# Reading an antibody's interface with a lipocalin

The starting design is an antibody Fv modeled on the strands and neighboring loops of its target, a lipocalin/cytosolic fatty-acid binding domain-containing protein from Pecora.

Target: MKVLVLSLLLGLVCDAQEADDQKTLSQLSGKWRTVYIASTRPEKIAEDGPFRAHVRYLVFDGEQGTVDFYFYVKLNGEWVAKHVTGQKTENNTYVVEYEGENKFEVIYASDTVLVVSVVNKDKNKKCGEIQLAGIFVKVNDIEEKALEIFKELLKLKGIEEKYIVNFFKGGDCPPCA

Starting design: VH: QVQLQQSRAELARPGASVKMSCKASGYTSTNDIMQWVKQRPGQALEWIGYINLNKGTTKNNQKFKDKATLTADKSSSTAYMQLSSLTSDDSAVYYCARRVHAPEYWGQGTTLTVSS VL: DIVLTQSPAILSVTPGDSVSLSCRASQSVSEFLHWYQQRSHESPRLLITYTFFLPSGIPSRFSGNGSGTDFTLNINSVETEDFGMYFCQQSTRFPYTFGGGTKLEIK

Modelled complex:
């Protein structure tokens, strides 16, 4: 099942409207794996960066208006399991506390792919807003449409493609058990 | 750093009511759910329900619909559970626990003894 | 209500043994199956959430697998602190329900 979610920049993803507009985000819950993350602050997604998040499971709860992220990050050379919860503010938009305040948005969704946008306000308060974007998948395949939307999202956020981190080509893997 | 502090043990007579509390500290919440769970001695856990601490909305196990009333004080991050029309079957340890689906943080439990 | 049936009820082992605990649901719970450890006189402790995810602080000797109705908690090389009760819990439907538990005890 495809769920296509529109951002505030609807003109850039017009074809996204052919999916079911009324799909609940709760249908997106399940096993997900990070494929790509990109950021205006590459150090945040580099080795030992707090936003180099190896996603494992996402839960969207429509009744409570929440999203739960279950992921791993490598911090100071050690893998750390993380669980954070976001609260829904508007359709497809959540406020999440993690390394400061985050606005998390689902830009595009299908049965197998999520394209997401994050705007982070760092806990340090000195850095201003940090732009991030990512792709999560359920299977080892990325729809061409999702990749196109992701690249357009990067242009809108001012993120150069050379700063995309590819999680499938890295050799470093969090603990499976 | 989440901590859940539950109120002290209660001794009550059949037919009475008791109100117990669970205070959350150590975080700014993006997960507003406080769950309540019953455990009789030597027995499995039973889910009573939960309350959203910010919205005040509840979800209750039908088994406890007329037994347990869940309330909250948002300003103090405290959840309350009132048990009414007590019987010996209500003697148990009652836990509060934080997060929907699978609570990660548990209080220490409040023991209720209903004795004639 | 979804009934969770745990087996065996009691499992007696020597430290160092590897064990598997079973939880079977009366209808599909997808992957919304969670495992708790409860030692004597303690509150439950979440060991595994969503079938296989280990929260921070849970030793890697614990693992989980399954989907739908049949789920397993594995403990590789049981340590002395692992003895106690183990419960499964589902969260796919209200009311949330728990299994009857497996007592892991020293042989």

Numbering is sequential along each chain. Light-chain Tyr50, Phe52 and Phe53 rest on a target patch that includes Tyr57, Tyr70 and Tyr72, while the heavy chain meets polar target residues such as Asp61, Gln64, Asp68 and His83. All structures and binding effects here are computed and have not been tested experimentally.

## Trial 1

With tyrosine in place of heavy-chain Asn54 and aspartate in place of light-chain Glu31, is binding up, down or flat?

Prediction: Up. Neither residue at heavy-chain 54 holds a steady contact. The shorter light-chain acid still rests on target Tyr57 but loses its hydrogen bond there and its salt bridge to target Lys31. These contacts don't explain the gain. Both swaps enter the running best.

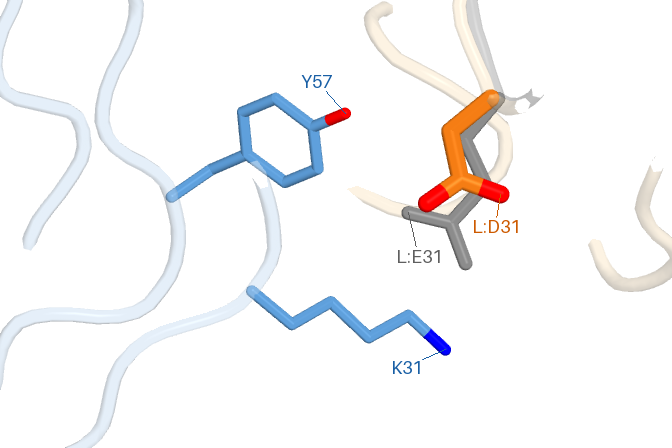
Aspartate in place of light-chain Glu31 near target Lys31 and Tyr57, with the old side chain gray, the new orange and target residues blue. Throughout, dashed lines are the polar contacts of just the one model drawn; a bond that most other predictions lack is treated as absent in the text.

## Trial 2

Do serine in place of heavy-chain Ile33 and arginine in place of light-chain Phe32 damage binding?

Prediction: They don't; binding improves greatly. Ser33 hydrogen-bonds to target Gln64, where isoleucine only packed, and heavy-chain Asn31 gains a bond to that residue's backbone. Arg32, like the phenylalanine, merely grazes the target. A smaller residue may let the heavy chain settle around Gln64, though neither swap can be credited alone. Both carry forward.

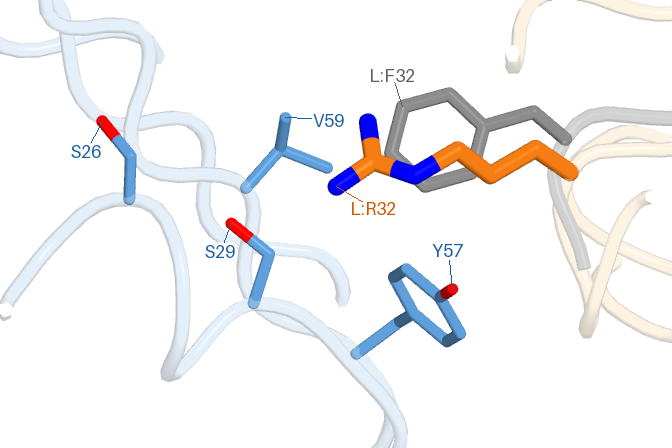
Arginine in place of light-chain Phe32, with target Ser26, Ser29, Tyr57 and Val59.

## Trial 3

Which way does binding move with tyrosine in place of light-chain Arg32 and proline in place of light-chain Tyr50?

Prediction: Sharply downward. Tyr32 packs against target Tyr57 and Val59, while Pro50 keeps target Tyr57 and Tyr70 but loses Val59. Heavy-chain hydrogen bonds to target Glu63 and Gln64 also disappear. Proline removes a broad aromatic ring and constrains the backbone, a plausible cost.

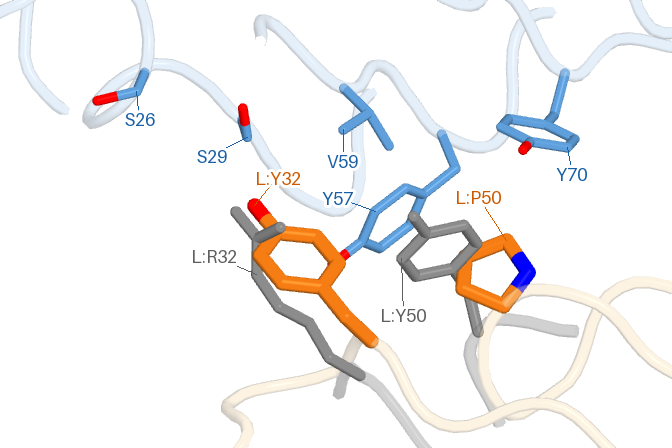
Proline in place of light-chain Tyr50 and tyrosine in place of light-chain Arg32, with target Tyr57, Val59 and Tyr70.

## Trial 4

Does isoleucine in place of light-chain Phe52 weaken or strengthen the grip?

Prediction: It weakens it. Phenylalanine lies against target Lys31, Arg56, Tyr57 and Ala177; isoleucine retains only Ala177. Spanning this surface seems to take a flat ring's reach as well as hydrophobicity.

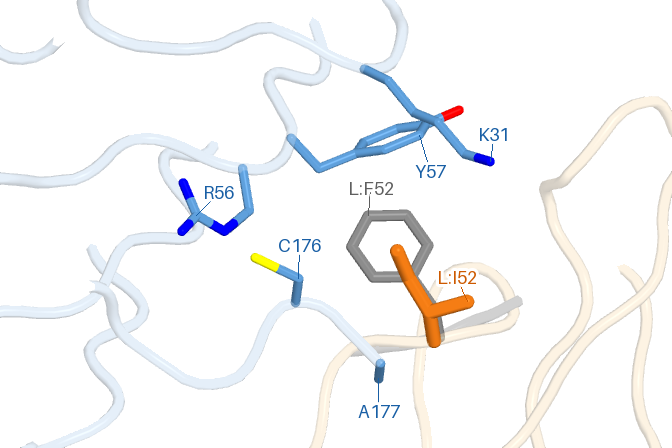
Isoleucine in place of light-chain Phe52, with target Lys31, Arg56, Tyr57 and Ala177.

## Trial 5

Would serine in place of heavy-chain Tyr50 and methionine in place of light-chain Phe53 be preferred over the running best?

Prediction: No, the running best binds far better. Tyr50 hydrogen-bonds to target Glu63 and Gln64, and Phe53 nestles among target Arg56, Tyr70, Phe71, Tyr72 and Ala81. With both rings gone, the variant cannot be placed reliably, so its contacts are unknown.

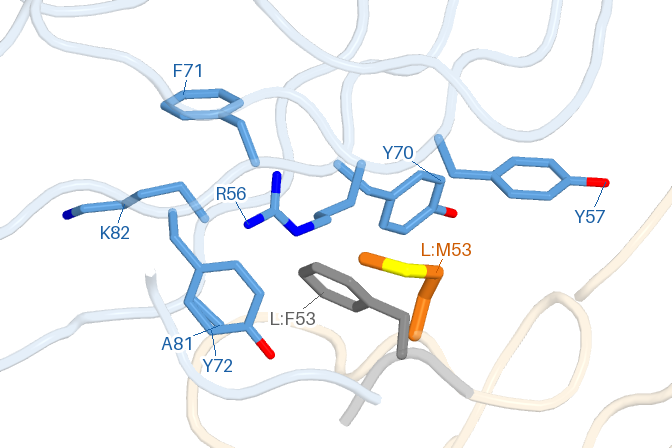
Methionine in place of light-chain Phe53, with target Arg56, Tyr70, Phe71, Tyr72 and Ala81.

## Trial 6

Is binding up, down or flat after arginine in place of heavy-chain Glu104 and serine in place of light-chain Asp31?

Prediction: Far down. In the running best, Glu104 hydrogen-bonds to target His83 and Asp31 leans on target Tyr57. The variant's position is uncertain. Losing two acids and adding a positive charge may suit this surface poorly, but either swap could be responsible.

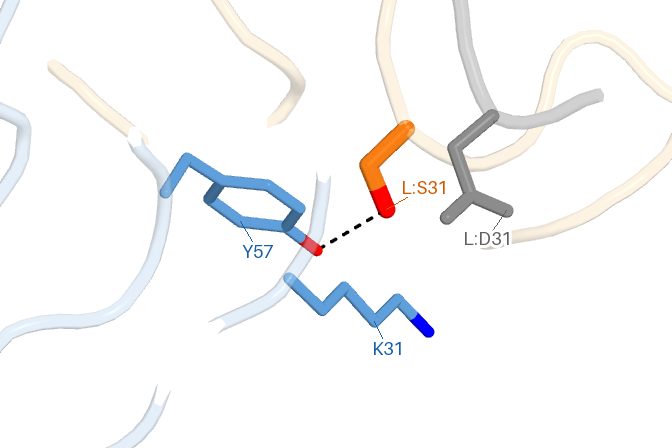
Serine in place of light-chain Asp31, with target Lys31 and Tyr57.

## Trial 7

Does methionine in place of light-chain Thr49 damage binding?

Prediction: It does; binding suffers. Both side chains at this framework position touch target Tyr70, so the extra length finds no new partner. Heavy-chain Asn31 loses its bond to the backbone of target Gln64, hinting that the added bulk nudges the fit.

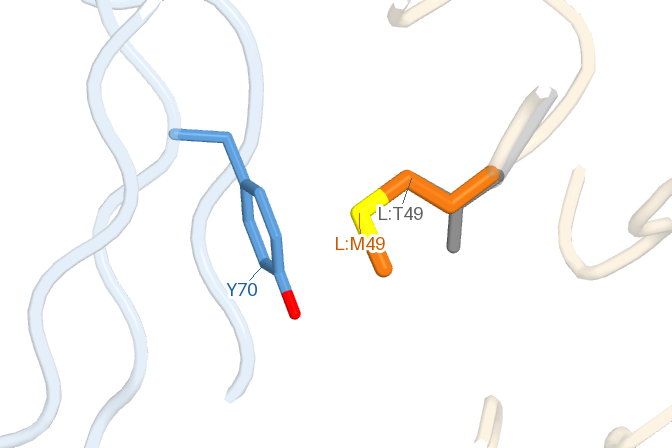
Methionine in place of light-chain Thr49, with target Tyr70.

## Trial 8

In which direction does aspartate in place of light-chain Phe53 take binding?

Prediction: Steeply downward. Aspartate abandons the phenylalanine's cluster around target Tyr70 and Tyr72 and only brushes target His83. The binder shifts, losing heavy-chain hydrogen bonds to target Glu63 and Gln64. A short, charged group probably cannot substitute for a ring on this largely aromatic patch.

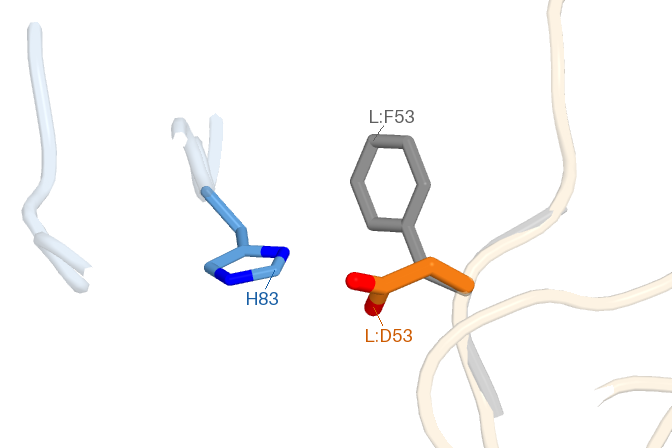
Aspartate in place of light-chain Phe53 near target His83, with the old binder laid onto the new pose.

## Trial 9

Is the grip weaker or stronger with alanine in place of heavy-chain Ser33?

Prediction: Neither; it is essentially unchanged. Alanine gives up the hydrogen bond to target Gln64, while heavy-chain Lys55 gains one to that residue's backbone. The hydroxyl appears dispensable, and small size may matter more. Serine stays.

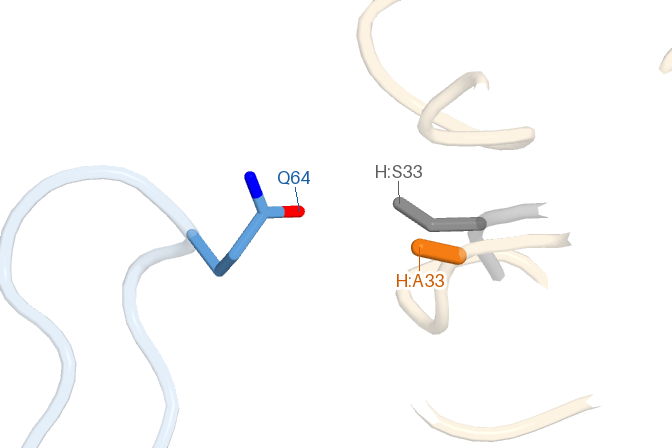
Alanine in place of heavy-chain Ser33, with target Gln64.

## Trial 10

Would threonine in place of light-chain Phe53 engage the target better than the running best?

Prediction: No, it binds far worse. Threonine keeps only target Tyr70 from the ring's partners, and light-chain Phe52 loses target Arg56. Since threonine is neutral, lost packing looks like the problem it shares with aspartate.

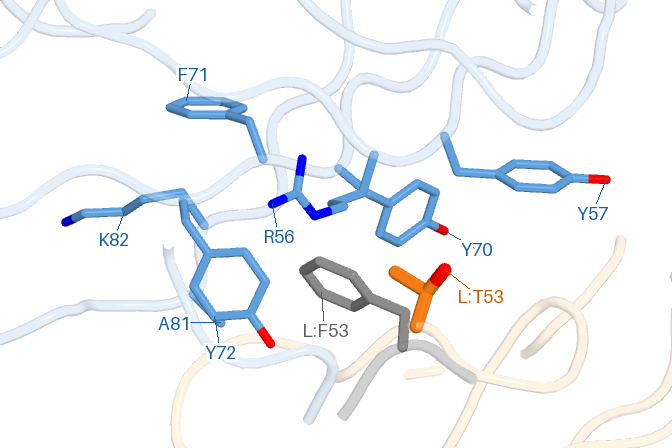
Threonine in place of light-chain Phe53, with target Arg56, Tyr70, Phe71, Tyr72 and Ala81.

## Trial 11

Up, down or flat: how is binding with histidine in place of heavy-chain Lys55 and asparagine in place of heavy-chain His101?

Prediction: Down. Where lysine barely reached the target, His55 bonds to the backbone of target Gly65 and packs against target Lys88. Asn101, however, loses histidine's hydrogen bond to target Asp61, and other bonds to target Glu63 and Gln64 vanish. These losses may outweigh the gains.

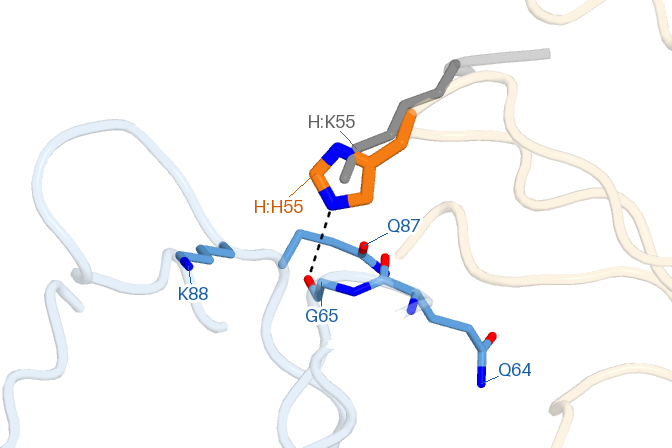
Histidine in place of heavy-chain Lys55 near target Gln64, Gly65 and Lys88, with the old binder laid onto the new pose.

## Trial 12

Is binding harmed by tyrosine in place of light-chain Arg32 and histidine in place of light-chain Phe53?

Prediction: It is, severely. The swaps replace a lightly touching arginine and a well-packed phenylalanine, and no trustworthy binding arrangement emerges. Histidine's smaller, polar ring may suit the patch around target Tyr70 poorly, though Tyr32, also present in trial 3, could contribute.

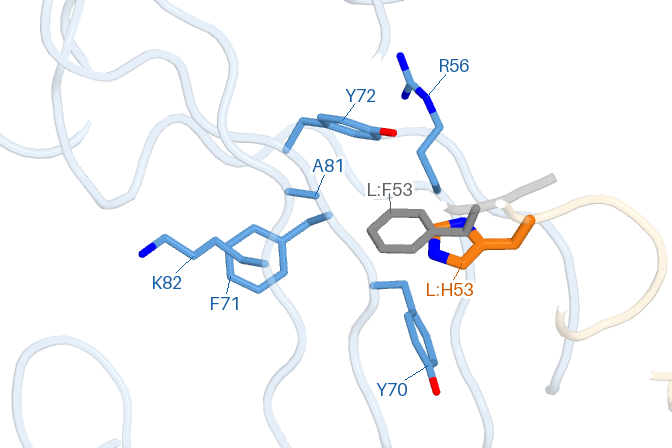
Histidine in place of light-chain Phe53, with target Arg56, Tyr70, Phe71, Tyr72 and Ala81.

## Trial 13

Which way does binding go with tryptophan in place of light-chain Leu54?

Prediction: Downward. Leucine skims target Tyr72 and Ala81, whereas tryptophan packs against target Pro175 and bonds to Tyr72 through its own backbone. Heavy-chain Tyr50 loses its bond to target Glu63, but the contacts give no clear reason for the decline.

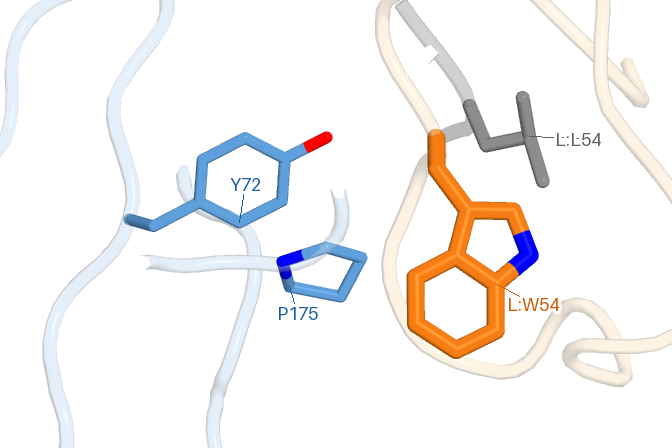
Tryptophan in place of light-chain Leu54, with target Tyr72 and Pro175.

## Trial 14

Does asparagine in place of heavy-chain Val100 loosen or tighten the grip?

Prediction: It tightens it. Valine packs against target Gln64; asparagine instead hydrogen-bonds to target Thr66 and Asp68. Heavy-chain Asn31 moves from target Gln64 to Thr85 and Gly86, and heavy-chain Ser33 loses its Gln64 bond. An amide, able to donate and accept hydrogen bonds, seems better matched to this polar strand. The swap joins the running best.

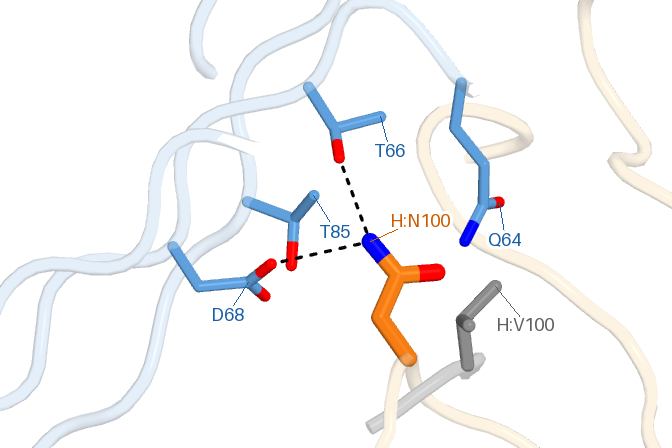
Asparagine in place of heavy-chain Val100 near target Gln64, Thr66, Asp68 and Thr85, with the old binder laid onto the new pose.

## Trial 15

Would valine in place of heavy-chain Tyr54 and isoleucine in place of light-chain Leu54 be preferred over the running best?

Prediction: No; the two designs bind about equally. Valine rests on target Gln87 as tyrosine now does, and isoleucine skims target Tyr72 and Ala81 like leucine. The preserved contacts may explain the tie. Neither swap is kept.

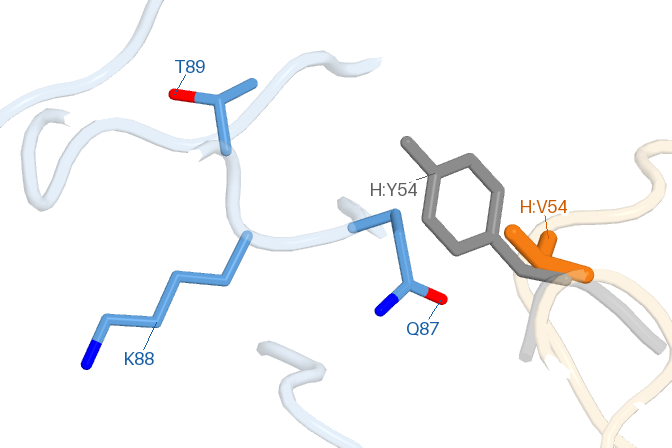
Valine in place of heavy-chain Tyr54, with target Gln87, Lys88 and Thr89.

## What this target wants

The overall best comes from trial 14 and is predicted to bind far better than the start. It carries heavy-chain Ser33, Tyr54 and Asn100 and light-chain Asp31 and Arg32.

Final design: VH: QVQLQQSRAELARPGASVKMSCKASGYTSTNDSMQWVKQRPGQALEWIGYINLYKGTTKNNQKFKDKATLTADKSSSTAYMQLSSLTSDDSAVYYCARRNHAPEYWGQGTTLTVSS VL: DIVLTQSPAILSVTPGDSVSLSCRASQSVSDRLHWYQQRSHESPRLLITYTFFLPSGIPSRFSGNGSGTDFTLNINSVETEDFGMYFCQQSTRFPYTFGGGTKLEIK

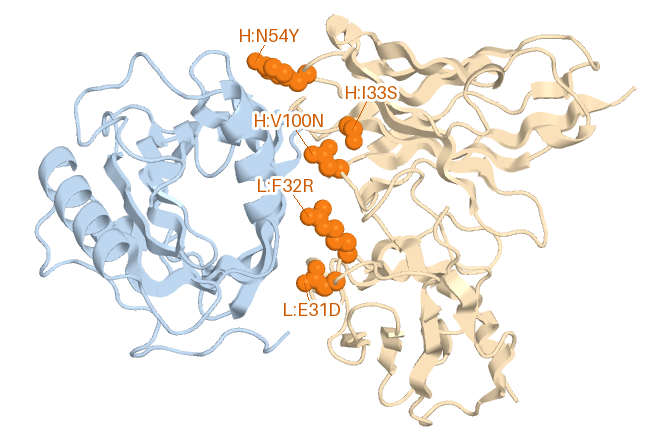
The final complex, with the target pale blue, the binder pale orange and side chains that differ from the start as orange spheres.

The predictions favor light-chain aromatic rings over the target's Tyr57, Tyr70 and Tyr72 patch: Phe53 most clearly, Phe52 next, and probably Tyr50. On the heavy chain they favor polar partners, especially Asn100 for target Thr66 and Asp68. Paired swaps suggest, less firmly, keeping heavy-chain Tyr50 by target Gln64, His101 by target Asp61 and Glu104 by target His83, with a small residue at heavy-chain 33.

The predictions argue against smaller or polar replacements for those light-chain rings, and against extra bulk at light-chain 49 or 54, even when it adds contacts.